The starting design is a 74-residue minibinder that lies against an alpha/beta hydrolase from an unclassified Pseudoalteromonas, mainly through its second and third helices and its tail.

Target sequence, possibly one domain of the protein: MNDAIKWLKQHHKLYMIDTKKIAVLGASSGAHMATLFGAMSTNHDTKSPYEAVQAIVNIDGVADLTSTAARMFEDKPGKISYAALWLGGRYAQEPKRWHAVSPVEYLSKHTPATLFINSSHDRFHVGRDAFVAQLIKNNVHQQVHTIPDTPHTFWLFHPWVDEMRSVLASFLNKVLVEENPR

Starting binder sequence: MLSPEQIEAALEQIEALATKPEPDDDDIDQIFGLINALAPYLTPEQKARVAKVFAENEGNMFKQARGAGAKLVD

Here is the predicted structure of the unmutated complex.
Amino acid sequence: MNDAIKWLKQHHKLYMIDTKKIAVLGASSGAHMATLFGAMSTNHDTKSPYEAVQAIVNIDGVADLTSTAARMFEDKPGKISYAALWLGGRYAQEPKRWHAVSPVEYLSKHTPATLFINSSHDRFHVGRDAFVAQLIKNNVHQQVHTIPDTPHTFWLFHPWVDEMRSVLASFLNKVLVEENPR
Amino acid sequence: MLSPEQIEAALEQIEALATKPEPDDDDIDQIFGLINALAPYLTPEQKARVAKVFAENEGNMFKQARGAGAKLVD
């Protein structure tokens, strides 16, 4: 199997340790989706059909598609926007859809503990600081870990993936084992 | 729903980005974002076309990481 095909298959993961210890994790666009799922599934106003999630891990993905900063990259004029393809229109044509898939729109006191693991490129964590600020305000556990001087795709390469796995393991143990004993 | 024309234009953009002399992180993000958005609509032939892009351009797409001595995971 081609290594690039394996990479595409590894964008989205769902972990279930037991019936009460669920985490969602993803990288890049998969991080956006994992963060959206975690925030929606725990927000009582959304009436989500999904099971509640206890932890979110966002690996270098955006948490907001609607800000000026996000749209500079995700809705760039003259380029095919993959967000627009996914949502059925650009922000100007489908603003409600762009808001509906922005994780920051679903934040609540029930939002799960969240880990951000980021490259040093500000472009790939738009919406993170607003997300984190709200978690702090709601007294929800959060952690931001930046691996300096890496490409966006750092999770595909040693030694950066090794640091990521260490940070990830420590966070999940704290949130799913130490802070939520059986 | 994507038209055949939208799918073709997006596949052409993936190919153009992957073959740039020096693709940057935003180019790489666009490639993977487009592939993810297209995935539900691709025929087997179109999936093979995407796989070919990666097989032929992996070294170019990851040039920065290779220059830093990083090793692609298995």
């Amino acid at each position: 199997m081609n290594d690039a095909i394996k990479w595409l298959k590894q964008h989205h993961k769902l972990y279930m340790i037991d019936t009460k210890k669920i985490a969602v994790l993803g990288a890049s666009s998969g991080a956006h989706m994992a963060t959206l799922f975690g925030a929606m599934s725990t927000n009582h106003d959304t009436k989500s059909p999904y099971e509640a999630v206890q932890a979110i891990v966002n690996i270098d993905g955006v948490a907001d598609l609607t800000s000026t900063a996000a749209r500079m990259f995700e809705d760039k004029p003259g380029k095919i926007s993959y967000a627009a393809l996914w949502l059925g229109g650009r922000y100007a044509q489908e603003p409600k859809r762009w808001h509906a898939v922005s994780p920051v729109e679903y934040l609540s006191k029930h939002t799960p503990a969240t880990l951000f693991i980021n490259s040093s490129h500000d472009r790939f964590h738009v919406g993170r600081d607003a997300f984190v600020a709200q978690l702090i305000k709601n007294n929800v556990h959060q952690q931001v870990h930046t691996i300096p001087d890496t490409p966006h795709t750092f999770w595909l390469f040693h030694p950066w993936v090794d640091e990521m796995r260490s940070v990830l393991a420590s966070f999940l143990n704290k949130v799913l084992v130490e802070e939520n004993p059986r | 729903m994507l038209s055949p024309e939208q799918i073709e234009a997006a596949l052409e953009q993936i190919e153009a980005l992957a073959t740039k002399p020096e693709p940057d992180d935003d180019d790489i993000d666009q490639i993977f974002g487009l592939i993810n958005a297209l995935a539900p609509y691709l025929t087997p032939e179109q999936k093979a076309r995407v796989a070919k892009v990666f097989a032929e351009n992996e070294g170019n797409m990851f040039k920065q990481a290779r220059g830093a001595g990083a090793k692609l995971v298995d």

All structures and effects on binding described here come from computation, not experiment.

On the binder's second helix, Asp25 hydrogen-bonds to target His121 and His152, while Asp26 and Asp29 form salt bridges with target Arg123. Binder Leu34 and Ala37 meet a patch made of target Ile80, Tyr82 and Leu85. The third helix and tail cover the target's loop from Leu156 to Trp160, with binder Lys71 and Val73 pairing with it backbone to backbone.

What happens in the first trial, when the binder receives Gln6Asn, Ile35Asp and Leu72Val? The modelled interface deteriorates, and the starting design stays. Ile35 rested against target Leu8, whereas Asp35 finds no lasting partner. Leu72 reached target Leu156 and Phe157, but the shorter valine reaches only Phe157. Asn6 gives up a faint touch on target Leu85. Lost hydrophobic contact is a plausible cause, though the changes cannot be judged separately.

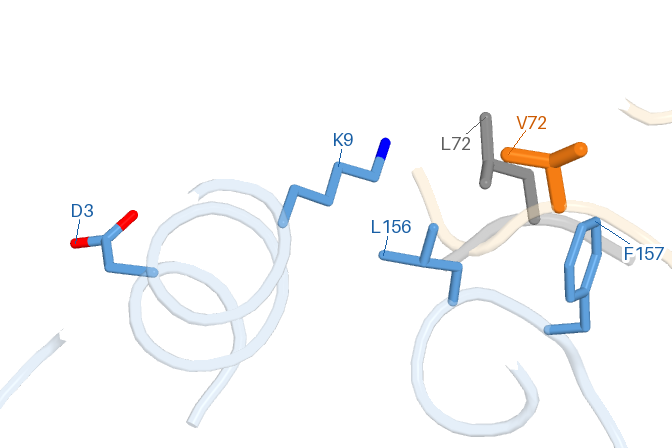
Leu72Val is shown with target Asp3, Lys9, Leu156 and Phe157, with the old side chain gray, the new one orange and the target's residues blue. Only one of the repeated predictions is pictured each time, with dashes for its possible hydrogen bonds; a bond that most other predictions lack is treated as absent in the text.

How does Asp29Ile fare on its own? The modelled interface deteriorates sharply, and the change is dropped. Asp29, on the second helix, hydrogen-bonded to target Ser28 and Tyr82 besides pairing with Arg123. Isoleucine can make none of these bonds, which may explain the loss, but the variant cannot be placed reliably enough to read its contacts.

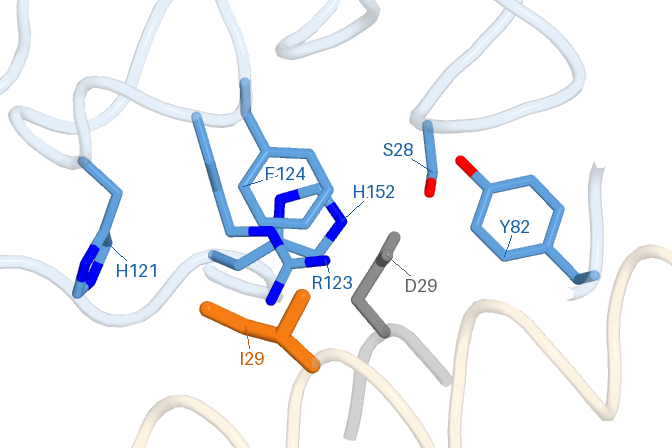
Asp29Ile is shown with target Ser28, Tyr82, His121, Arg123, Phe124 and His152.

What about Leu2Ala, Gln13Glu and Asp29Trp together? The modelled interface improves, making this the best design so far. Trp29 fills a pocket lined by target Gly61, Val62, Tyr82, Arg123, Phe124 and His152. It also hydrogen-bonds to target Glu74, whose negative charge sat close to that of Asp29. Unlike isoleucine, tryptophan offers a broad ring and a hydrogen-bond donor, which may compensate for the lost salt bridge. Glu13 still leans on target Ile80 but loses the bond to its backbone, and Ala2 only grazes target Leu85. No single change can claim the gain.

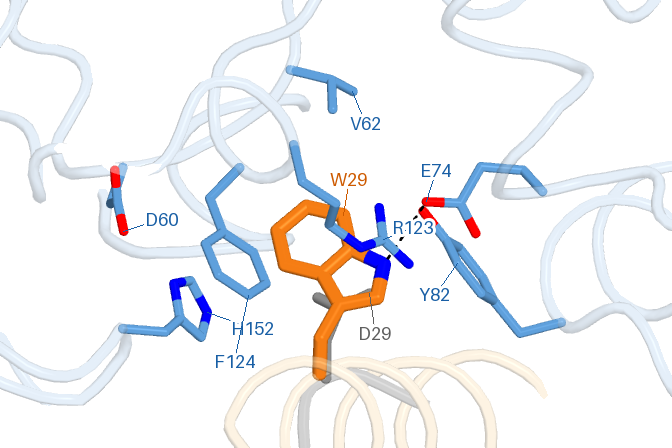
Asp29Trp is shown with target Asp60, Val62, Glu74, Tyr82, Arg123, Phe124 and His152.

Starting from that design, what do Glu13Ile, Leu72Glu and Asp74Arg do? The modelled interface deteriorates, so none is kept. Ile13 meets target Ile80 much as glutamate did. In the tail, Glu72 abandons leucine's contacts with target Leu156 and Phe157, and Arg74 loses a glancing contact with target Lys6. A charged side chain probably suits the hydrophobic surface beside position 72 poorly.

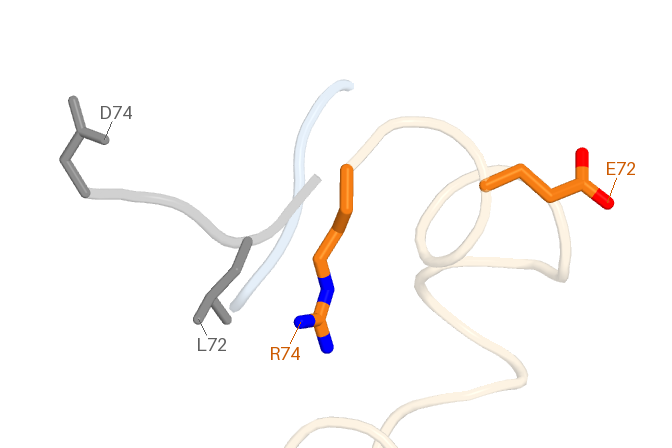
Leu72Glu and Asp74Arg are shown with the old binder laid onto the new pose and no target residue near enough to draw.

The next trial combines Ala10Trp, Ala70Phe and Val73Arg; what follows? A large deterioration of the modelled interface rules the set out. Trp10, on the first helix, presses against target Leu85, which alanine only brushed. Phe70 keeps target Trp160 but trades Phe157 for Pro159. Arg73 retains the backbone pairing with target Leu156 and gains a hydrogen bond to Lys9, yet it too loses Phe157. Binder Ala37 and Leu38 also leave target Leu85, so the added bulk may be displacing useful contacts.

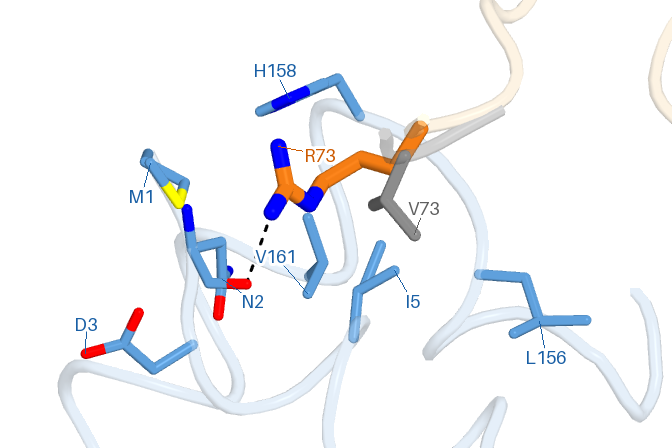
Val73Arg is shown with target residues including Ile5, Leu156, His158 and Val161.

How does the tail respond to Ala70Lys, Leu72Ile and Val73Thr? The modelled interface deteriorates, and the best design so far stands. The tail slips by one residue: Lys70 takes over from Lys71 in bonding to the backbone of target His158, and Ile72 takes Val73's place against target Leu156, Phe157, His158 and Val161. Thr73 is left unengaged, and Ala70's contacts with target Phe157 and Trp160 disappear. The slip suggests that this spot prefers a branched hydrophobic side chain to polar threonine.

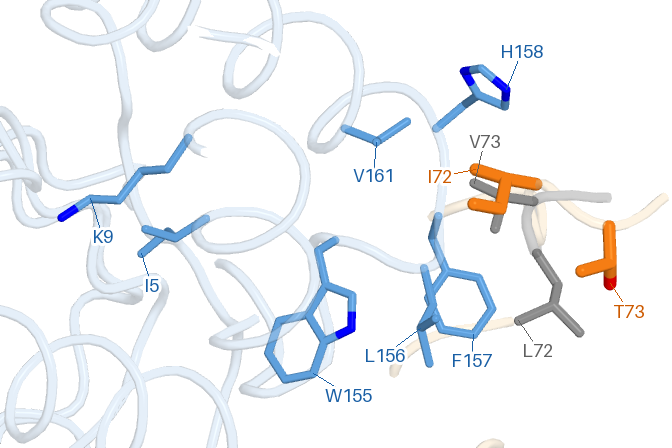
Leu72Ile and Val73Thr are shown with target residues including Leu156, Phe157, His158 and Val161.

What does Ala70Gly do alone? It improves the modelled interface and is carried forward. Ala70, just past the third helix, lay against target Phe157 and Trp160, which glycine merely skims, while binder Ala65 gains contact with target Pro151. Glycine allows backbone angles that other residues resist, so it may let the helix and tail settle more comfortably.

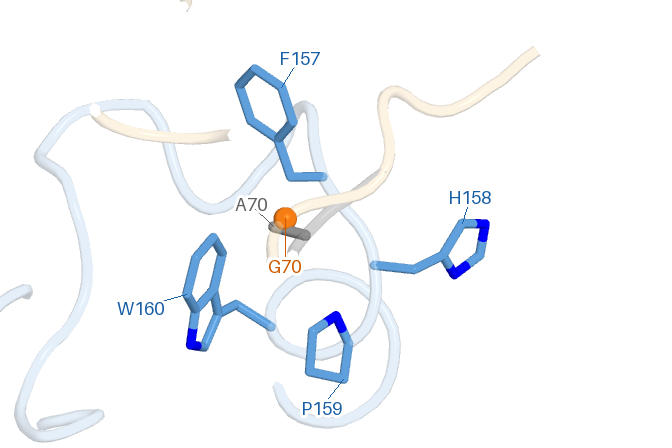
Ala70Gly is shown with target Phe157, His158, Pro159 and Trp160.

And Ser3Thr, near the binder's N-terminus? The modelled interface is essentially unchanged, and serine stays. Neither side chain holds a contact with the target, so the extra methyl group seems to have nothing to act on.

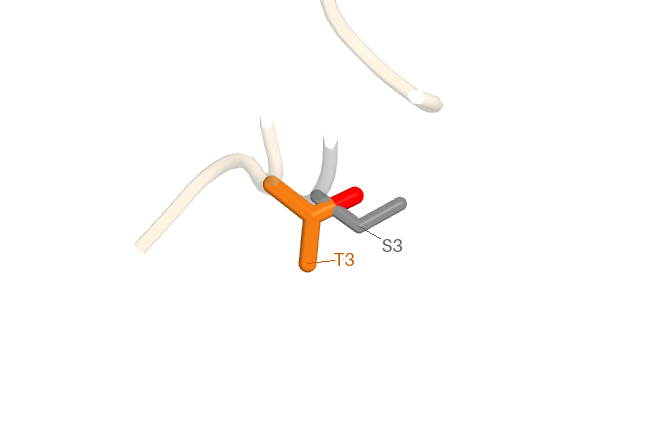
Ser3Thr is shown with no target residue near enough to draw.

What comes of Asp26Ile, Ala68Arg and Lys71Arg? With these the modelled interface deteriorates, and they are set aside. Ala68, on the third helix, met only target Trp160; Arg68 adds a salt bridge to Asp149, a hydrogen bond to Thr150's backbone and contact with Pro151. Arg71 preserves the backbone bond to target His158. Ile26, however, exchanges the salt bridge with target Arg123 for contact with Phe73. That loss may outweigh the gains, or the long Arg68 may carry a cost of its own.

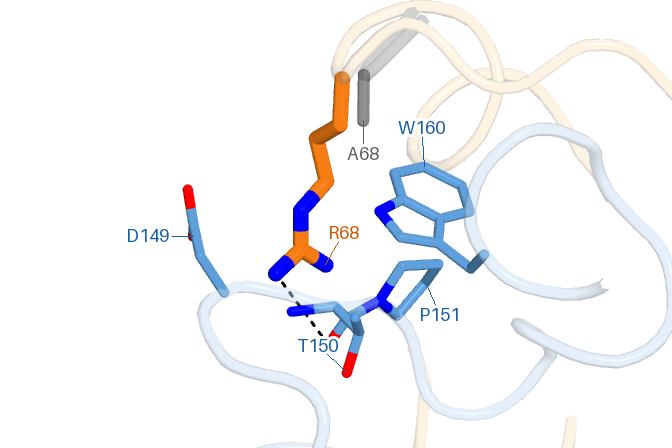
Ala68Arg is shown with target Asp149, Thr150, Pro151 and Trp160.

Where do Glu13Asn, Ala65Leu and Val73Gln lead? The modelled interface deteriorates greatly, and all are discarded. Asn13 bonds to the backbone of target Ile80 instead of leaning on the residue. Leu65 adds target Thr153 and Trp160 to alanine's partners, Pro151 and Phe157. Gln73 gains a hydrogen bond to target Arg165 but, like arginine before it, loses Phe157. Crowding under the third helix is possible, though the contacts do not explain so large a drop.

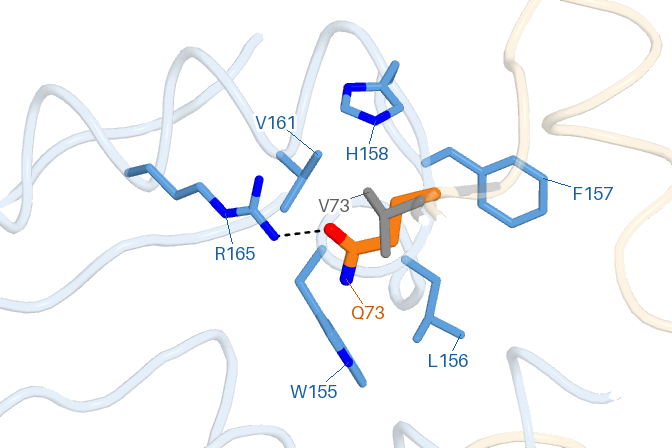
Val73Gln is shown with target Trp155, Leu156, Phe157, His158, Val161 and Arg165.

What is the effect of Glu13Phe, Gly33Tyr and Ala65Thr? The modelled interface deteriorates severely, leaving the best design so far in place. The variant has no dependable placement, so only the old contacts offer clues. Glu13 lay against target Ile80, and Ala65 against Pro151 and Phe157. Gly33, on the second helix, sat just within reach of target Ser29 and Tyr82, where a tyrosine ring might not fit.

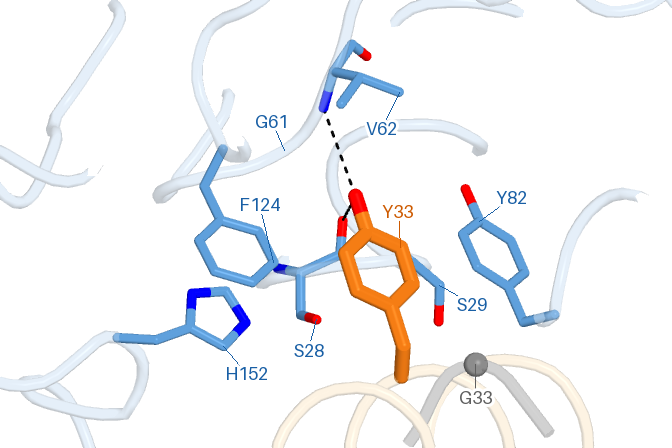
Gly33Tyr is shown with target residues including Ser28, Ser29, Tyr82, Phe124 and His152.

What if Ala2Leu and Trp29Asp restore two starting residues, alongside Ala37Val? The modelled interface improves, and this becomes the best design so far. Leu2 regains target Leu85. Asp29 gives up tryptophan's broad pocket contact but recovers its bonds to target Ser28, Tyr82 and Arg123, and binder Asp25 again bonds to target His121. Val37, on the second helix, adds target Tyr82 to alanine's contacts with Leu85 and Trp86, probably filling that patch better. Since position 29 moved in opposite directions in two improving combinations, neither residue is shown to be superior there.

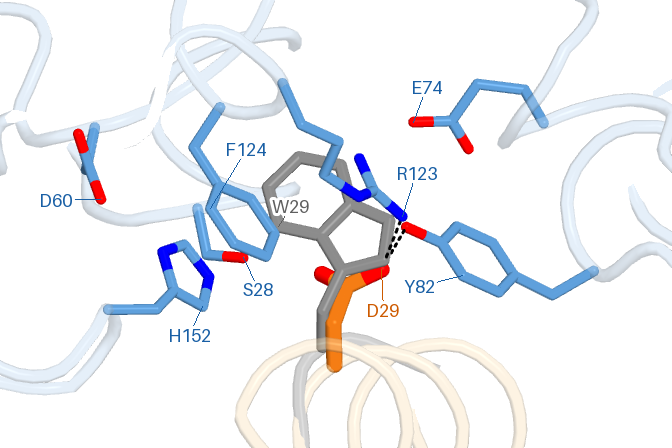
Trp29Asp is shown with target Ser28, Asp60, Glu74, Tyr82, Arg123, Phe124 and His152.

On this new background, how does Ala10Trp fare by itself? The modelled interface deteriorates steeply, so alanine remains. Tryptophan rests against target Ile80 and Leu85, which alanine hardly reached, but binder Gln6 loses target Leu85 and binder Asp29 loses target Tyr82. The ring probably wedges the binder out of position. It may also have contributed to the earlier decline in which it took part.

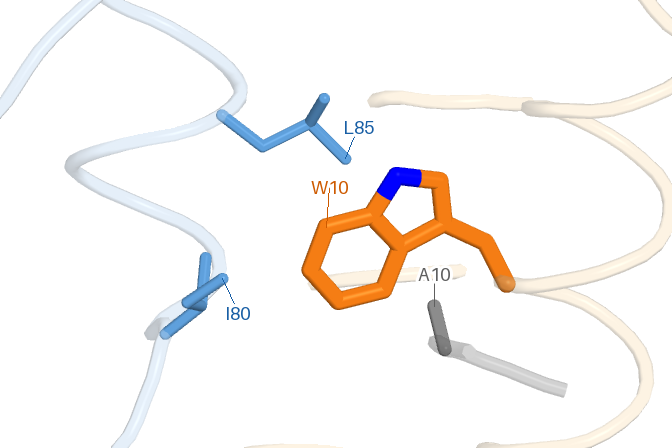
Ala10Trp is shown with target Ile80 and Leu85.

What does Phe54Tyr bring to the third helix? The modelled interface holds about level, and phenylalanine is retained. Phe54 touched target Ala4, whereas tyrosine has no persistent partner, suggesting that this contact contributes little.

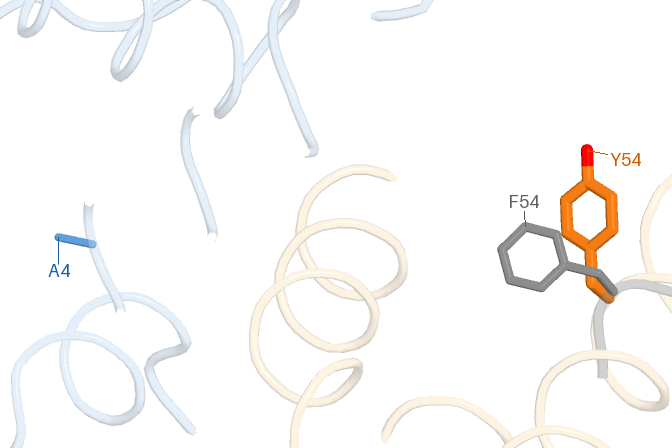
Phe54Tyr is shown with target Ala4.

How does the second helix take Gly33Met, Leu34Phe and Ile35Tyr? The modelled interface deteriorates, and the changes go no further. Met33 presses on target Ser29 and Tyr82, where glycine made only slight contact. Phe34 spreads beyond leucine's partner, target Tyr82, to Ile80, Ser81 and Leu85, while Tyr35 loses target Leu8. Binder Asp29 shifts from target Tyr82 toward His152, so the larger residues may be disturbing the polar network.

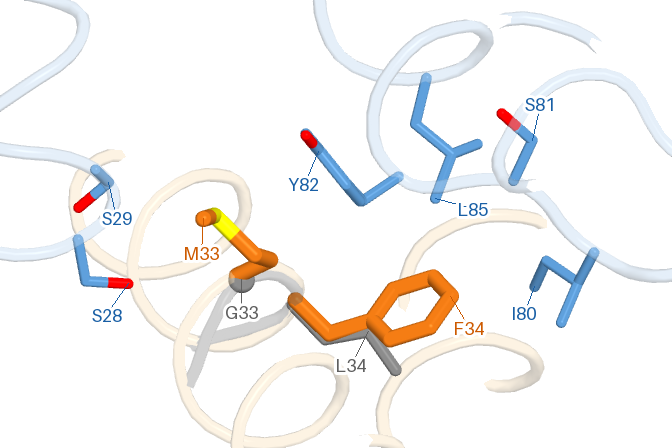
Leu34Phe and Gly33Met are shown with target Ser28, Ser29, Ile80, Ser81, Tyr82 and Leu85.

What results from Asp26Val, Ala65Leu and Gly69Met? The modelled interface deteriorates by a wide margin, and the set is not adopted. No trustworthy pose emerges. Valine cannot reproduce Asp26's salt bridge with target Arg123. Leucine and methionine add bulk where Ala65 met target Pro151 and Phe157 and where Gly69 skimmed target His158, Pro159 and Trp160. Any of these could be responsible.

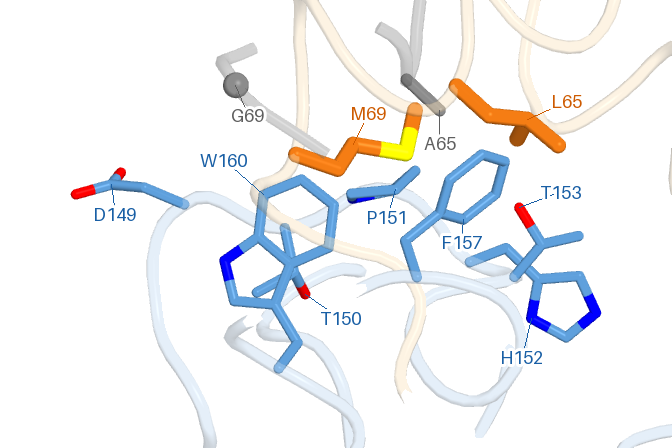
Ala65Leu and Gly69Met are shown with the variant laid onto the earlier design's pose, near target residues including Pro151, Thr153, Phe157 and Trp160.

The best design overall is the one produced by Ala2Leu, Trp29Asp and Ala37Val. It differs from the start only by Gln13Glu, Ala37Val and Ala70Gly, yet its modelled interface is far better and is predicted with confidence.

Final binder sequence: MLSPEQIEAALEEIEALATKPEPDDDDIDQIFGLINVLAPYLTPEQKARVAKVFAENEGNMFKQARGAGGKLVD

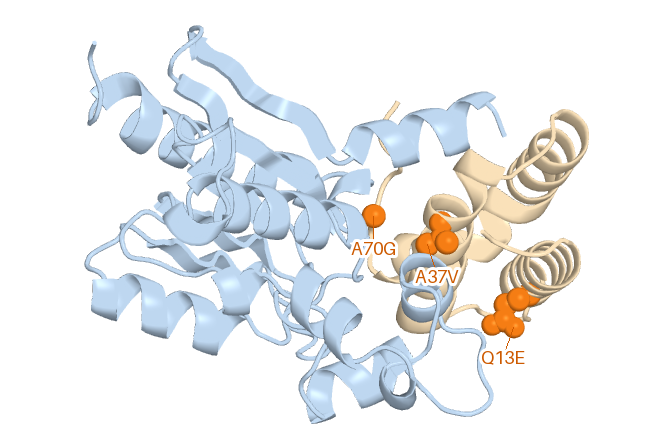
The final complex is shown with the target pale blue, the binder pale orange and the side chains that differ from the start as orange spheres.

For this target, the predictions favor acidic residues at binder positions 25, 26 and 29, facing target His121, His152 and Arg123. Tryptophan is a workable alternative at 29, whereas isoleucine is strongly disfavored. They also favor moderately sized hydrophobic residues: Leu2, Leu34 and Val37 on the target's Tyr82, Leu85 and Trp86 patch, and Ile35 against target Leu8. Along the target's Leu156 to Val161 stretch, they favor binder Phe62, Leu72 and Val73, backbone pairing through positions 71 and 73, and glycine at 70.

Tryptophan at binder position 10 is the clearest bulk to avoid. Larger residues at 33 and 65, hydrophobic replacements at 26, and polar ones at 72 and 73 also look unfavorable, though they were tried only in combinations. The predictions tend to favor a close fit that preserves the polar network and the tail's pairing over simply adding contacts.